User: The target is a Knr4/Smi1-like domain-containing protein from Streptomyces.

Target sequence: MDFADFVALIDETRRLHPWWLAGFEPMRATEEDLDHVRRELSISLPADYLRFMSEIGGGAFGFMDIFPARSDSPQRDDVVAVNSQSWCPANFYAFAPVGTGDLWGFSRDGDEAIDGVFFLDHEDGSLTSEGMGFLDFLAANALRPR

Starting antibody Fv, each chain numbered sequentially: VH: QVQLQQPGTDLVKPGASVKLSCKASGYDITYMLLHWVKQRPGQGLEWIGNIYASSGSINQNEKFKNKATLTVDKSSSTAYMHLSSLTSEDSAVYYCAILKDLHDYWGQGTTLTVSS VL: DIVMTQSQKFMSTSVGDRVSVTCKASQNIGDYLAWYQQKPGQSPKALIYSASTRASGVPDRFTGSGSGTDFTLTISDVQSEDLTEYFCEQNENYPYTFGGGTKLEIK

Advisor: All structures and binding outcomes here are computed predictions, not measurements.

User: The first round is heavy Y31R, in CDR-H1. What happens?

Advisor: The starting design has no reliable placement on the target, so the tyrosine has no known partners. The edit is predicted to be harmful. The placement stays uncertain, leaving no contacts to explain why, and the starting design remains the template.

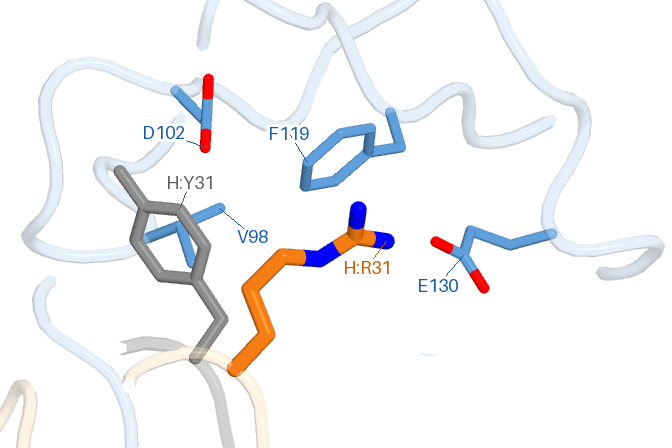
Heavy Y31R near target V98, D102, F119 and E130, with the old binder laid onto the new pose (old side chain gray, new orange, target residues blue). These views use one predicted model apiece and draw its polar contacts as dashes; a bond that most other predictions lack is treated as absent in the text.

User: What about light E92R with light Y96F, in CDR-L3?

Advisor: Neither original residue has dependable contacts. The pair underperforms in silico and is dropped. With the pose unresolved, the charge reversal and the lost hydroxyl cannot be judged separately.

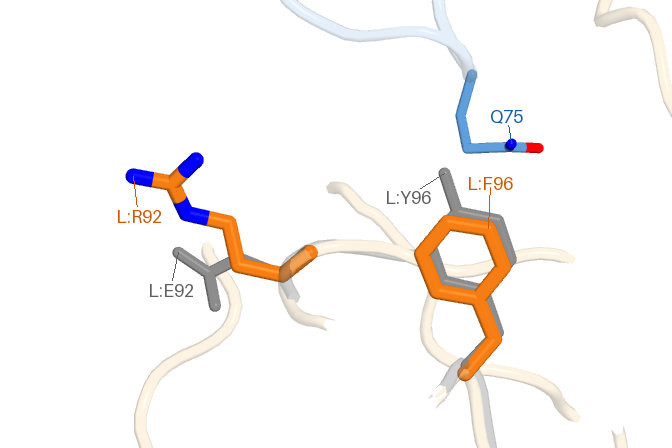
Light E92R and Y96F with target Q75, the old binder laid onto the new pose.

User: And light N93L, in the same loop?

Advisor: The asparagine's partners are likewise unknown. Predicted affinity decreases, and no trustworthy pose emerges to say why. The asparagine stays.

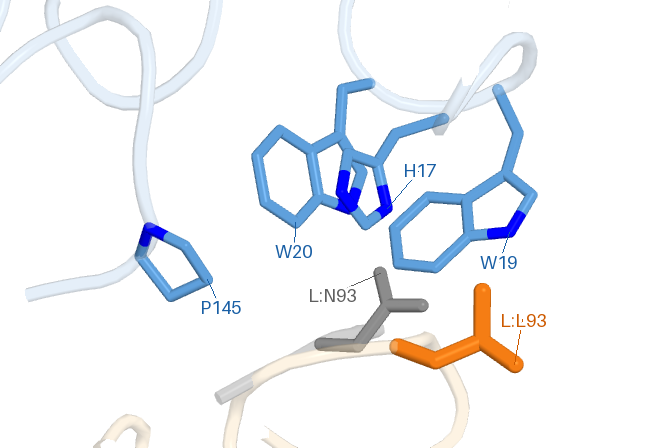
Light N93L with target H17, W19, W20 and P145.

User: How does heavy Y31K fare?

Advisor: Replacing that still unplaced tyrosine makes the modelled interaction weaker, so the template stands. The pose remains unsettled, but two positively charged substitutes now suggest a preference for the aromatic ring.

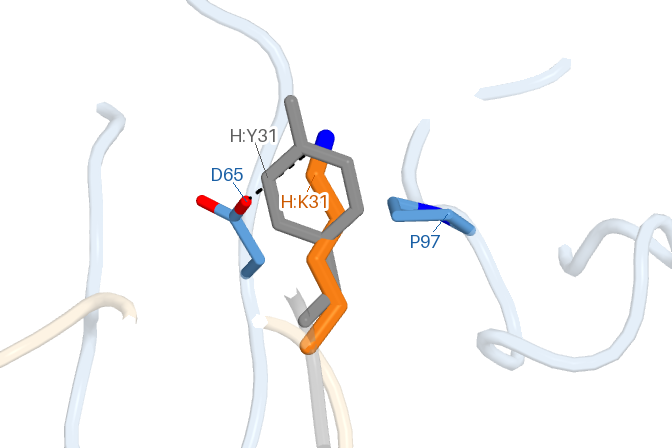
Heavy Y31K with target D65 and P97, the old binder laid onto the new pose.

User: Next come heavy S57R, in CDR-H2, and light P95T, in CDR-L3.

Advisor: Neither old residue has an established contact. The modelled interface improves, and this pair becomes the template. A credible pose appears, with heavy R57 against target A60 and light T95 making no consistent contact. Arginine's reach may help, but removing proline could also reshape the light loop, so neither edit gets sole credit.

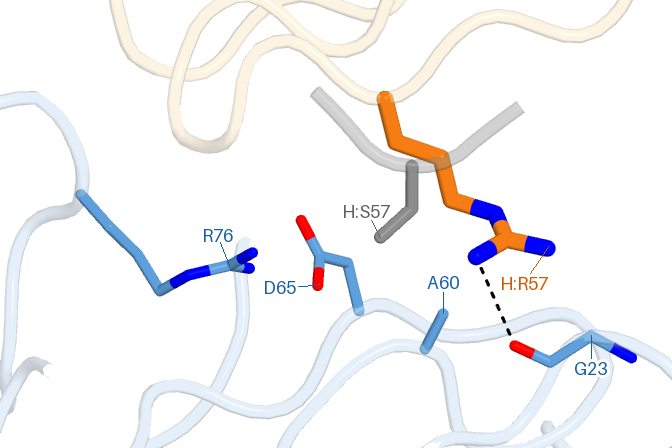
Heavy S57R with target G23, A60, D65 and R76.

User: Light Y32, in CDR-L1, rests against target P145. What does Y32W do?

Advisor: Predicted affinity decreases, and the tyrosine is kept. The pose becomes unreliable again, perhaps because the larger ring fits poorly beside that proline.

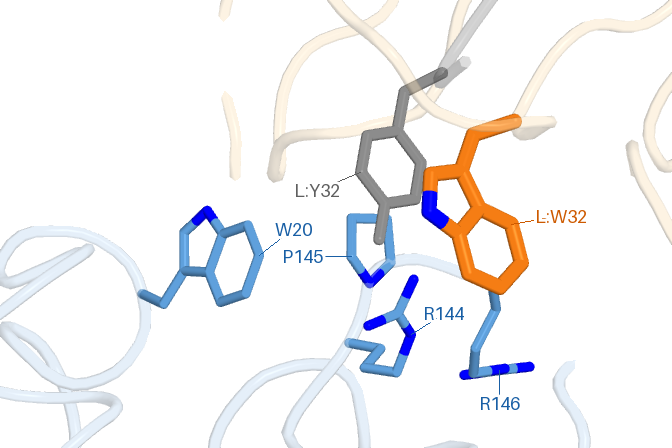
Light Y32W with target W20, R144, P145 and R146.

User: Heavy Y52, in CDR-H2, lies against target D65. What about Y52N?

Advisor: The modelled interface deteriorates sharply, so the template is unchanged. The binder loses its defined placement, suggesting that a small amide cannot replace the ring's broad surface.

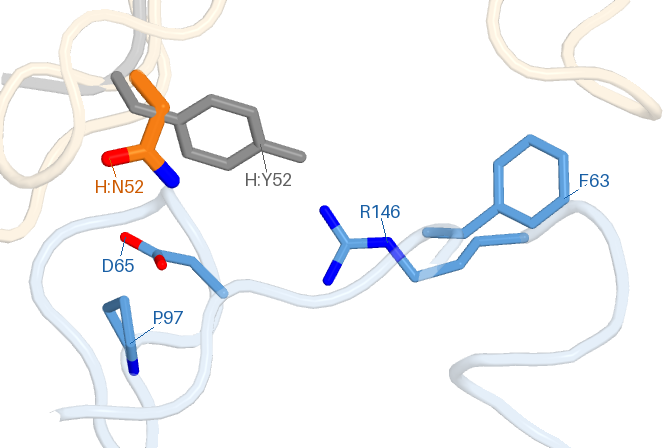
Heavy Y52N with target F63, D65, P97 and R146.

User: Light E92 only grazes target H17, W20, F63 and P145. And E92T?

Advisor: It is predicted to be harmless, with no real gain, and is not carried forward. The threonine's backbone hydrogen-bonds to target W20. That bond needs no particular side chain, which may explain the tolerance.

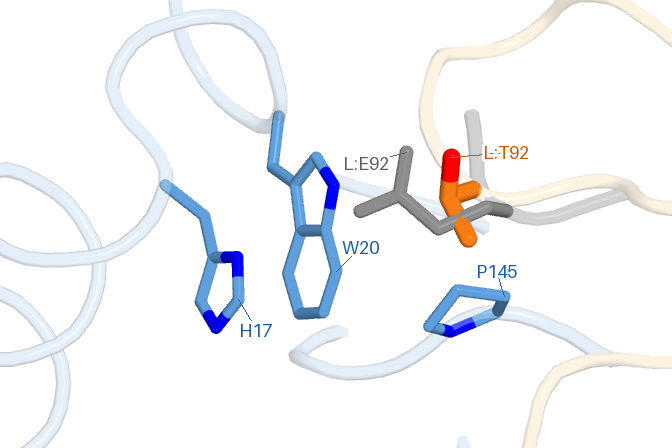
Light E92T with target H17, W20 and P145.

User: Heavy T30, in CDR-H1, brushes target D77. What comes of T30K?

Advisor: The modelled interaction gets much stronger, and the edit joins the template. The lysine hydrogen-bonds to target Q85, as does heavy Y31. Heavy Y27 meets target E123, and heavy R57 forms a salt bridge with target D65, which loses its bond to heavy S54. A long, positive side chain probably suits this polar, acidic patch and helps seat neighboring loops.

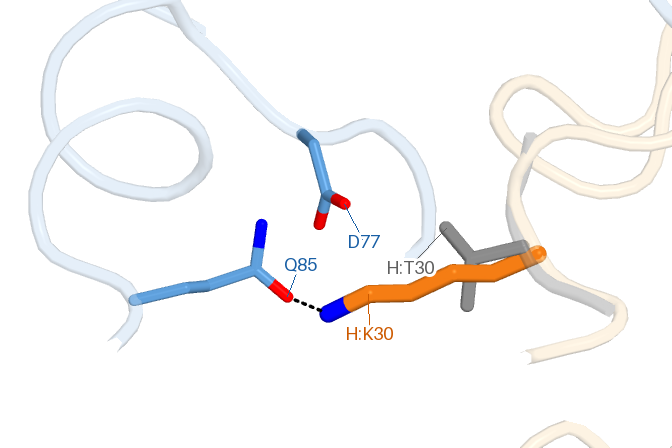
Heavy T30K with target D77 and Q85.

User: Heavy L33, in CDR-H1, shares a backbone-to-backbone hydrogen bond with target G99. What about L33I?

Advisor: It outperforms the template in silico by a wide margin and is adopted. Isoleucine keeps the bond and also nestles against G99. Heavy Y31 gains a hydrogen bond to target D77, heavy M32 meets target T100, and the heavy S55 backbone bonds to target D65. Branching nearer the backbone may steady the loop and fill space beside the glycine.

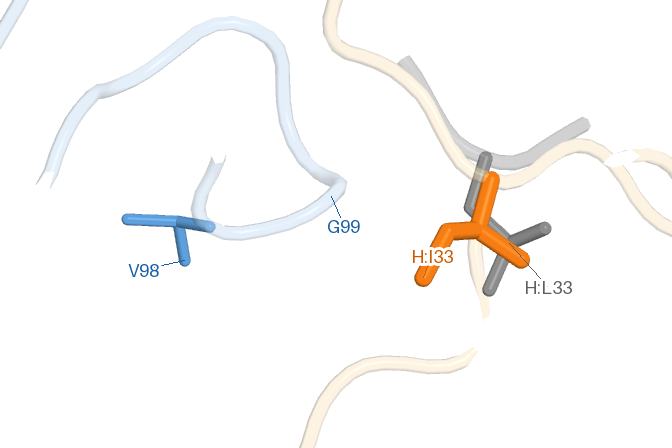
Heavy L33I with target V98 and G99.

User: Now heavy G26H, in CDR-H1, with light Y32L. The glycine skims target H122, while the tyrosine contacts target W20 and P145 and hydrogen-bonds to target R144.

Advisor: Together they are predicted to be harmful and are dropped. Histidine still only skims H122, leucine retains just P145, and light E92 loses a hydrogen bond to W20. Heavy K100 no longer sits near the like-charged target R146, but that evidently does not compensate. Losing tyrosine's ring and hydroxyl is a plausible cause, though the histidine may contribute.

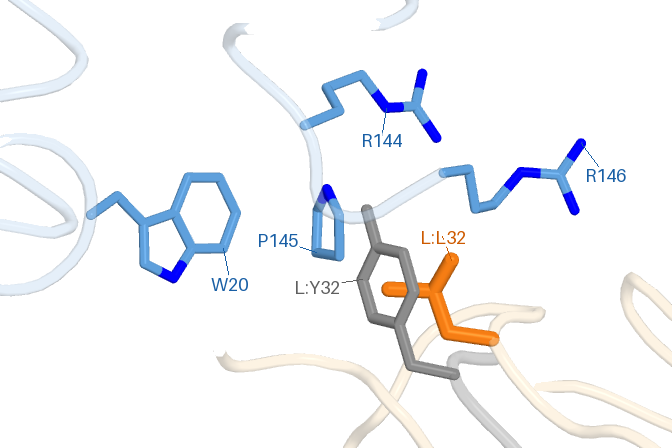
Light Y32L with target W20, R144, P145 and R146.

User: Heavy R57 touches target A60, hydrogen-bonds to the backbone of target G62 and M64, and salt-bridges target D65. What does R57N do?

Advisor: Predicted affinity decreases steeply, so arginine stays. Asparagine makes only glancing contact with target A60 and R76. Heavy S54 regains its D65 bond, but heavy Y31 loses target D77 and heavy M32 loses target T100 and G101. The short, neutral side chain probably cannot bridge the backbone and the acid, loosening CDR-H1 too.

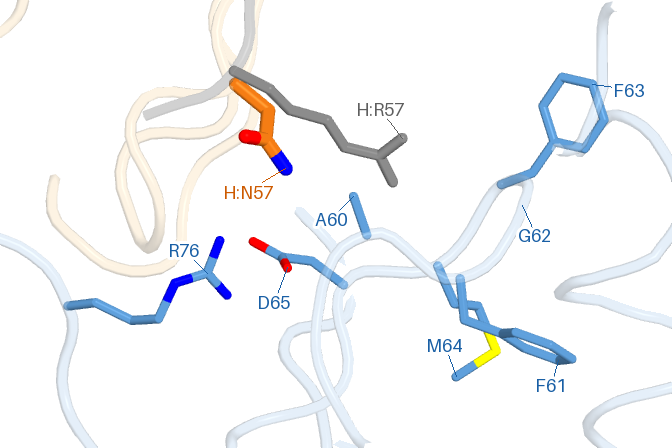
Heavy R57N with target A60, G62, M64, D65 and R76.

User: Light Y94, in CDR-L3, lies against target W20, G62 and F63 and hydrogen-bonds to the backbone of the first two. How about Y94I?

Advisor: The modelled interaction gets weaker, and the template holds. Isoleucine contacts target W19, W20 and F63 but forms neither bond. Heavy H103 picks up target T100, while light Y32 and E92 lose W20 and heavy M32 loses target G101. This site seems to need hydrogen bonding as well as hydrophobic bulk.

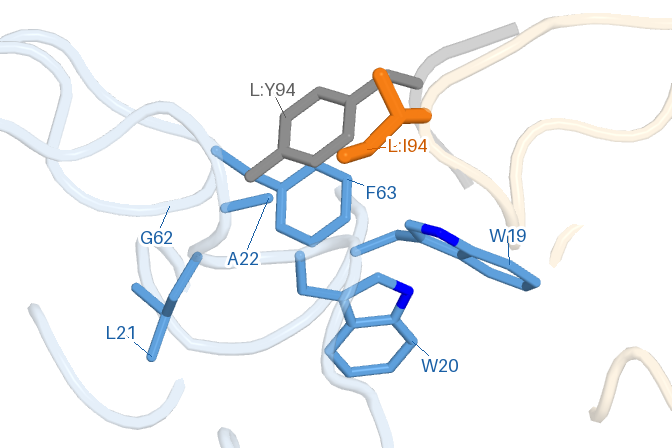
Light Y94I with target W19, W20, G62 and F63.

User: What of heavy D101S, in CDR-H3, with light N93R? The aspartate sits against target R146, and the asparagine lightly touches target W19, W20, F63 and P145.

Advisor: The pair underperforms badly in silico and is discarded. Serine hardly reaches R146, and arginine only grazes F63. Heavy S54 gains target D65 as heavy S55 loses its backbone bond there, heavy Y27 loses target G101, and light Y32 loses W20. Removing an acid beside R146 or placing a bulky charge by the aromatic patch could each be responsible.

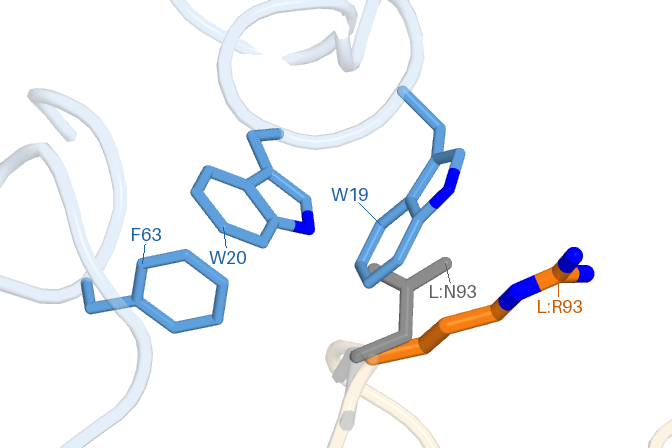
Light N93R with target W19, W20 and F63.

User: And heavy R57N with light Y94E?

Advisor: In the template, the arginine engages target A60, G62, M64 and D65, and the tyrosine target W20, G62 and F63. The modelled interface deteriorates greatly, and neither edit is kept. No dependable pose remains. R57N alone retains one, so glutamate probably adds damage by bringing charge to an aromatic site.

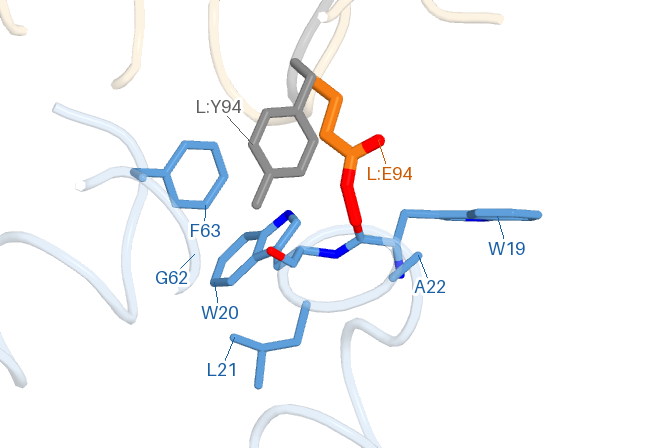
Light Y94E with target W19, W20, G62 and F63.

User: Which design is best overall, and what does this target want?

Advisor: The best carries heavy T30K, L33I and S57R plus light P95T. It far outperforms the start in silico and has a confidently modelled interface.

Its sequence: VH: QVQLQQPGTDLVKPGASVKLSCKASGYDIKYMILHWVKQRPGQGLEWIGNIYASSGRINQNEKFKNKATLTVDKSSSTAYMHLSSLTSEDSAVYYCAILKDLHDYWGQGTTLTVSS VL: DIVMTQSQKFMSTSVGDRVSVTCKASQNIGDYLAWYQQKPGQSPKALIYSASTRASGVPDRFTGSGSGTDFTLTISDVQSEDLTEYFCEQNENYTYTFGGGTKLEIK

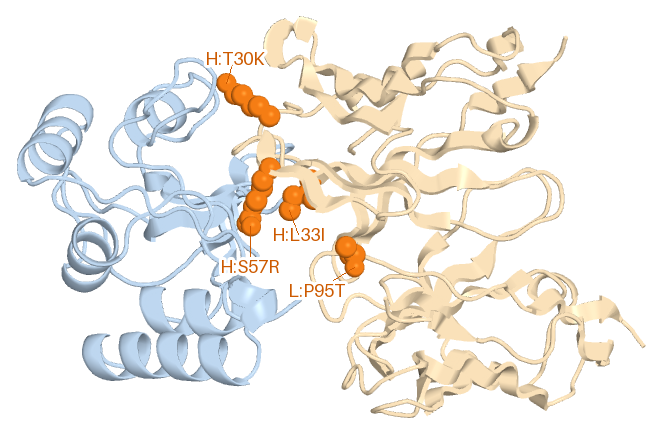
The final complex, target pale blue and binder pale orange, with side chains that differ from the start as orange spheres.

The predictions favor long, positive side chains facing the target's acids: lysine at heavy 30, which here salt-bridges D77 and hydrogen-bonds to Q85, and arginine at heavy 57 for D65 and the nearby backbone. They favor isoleucine at heavy 33 against target G99.

Tyrosines carry much of the rest. Heavy Y31 nestles among target F67, V82, W87, P97 and L103 while bonding to D77 and Q85, and heavy Y52 covers target D65. Light Y32 and Y94 flank target W20, each adding hydrogen bonds. Light 92 tolerates threonine.

The predictions argue against positive charge at heavy 31, asparagine at heavy 52 or 57, tryptophan at light 32 and isoleucine at light 94. Less certainly, since these edits come in pairs, they discourage leucine at light 32, charges at light 93 or 94, and losing heavy D101 beside target R146.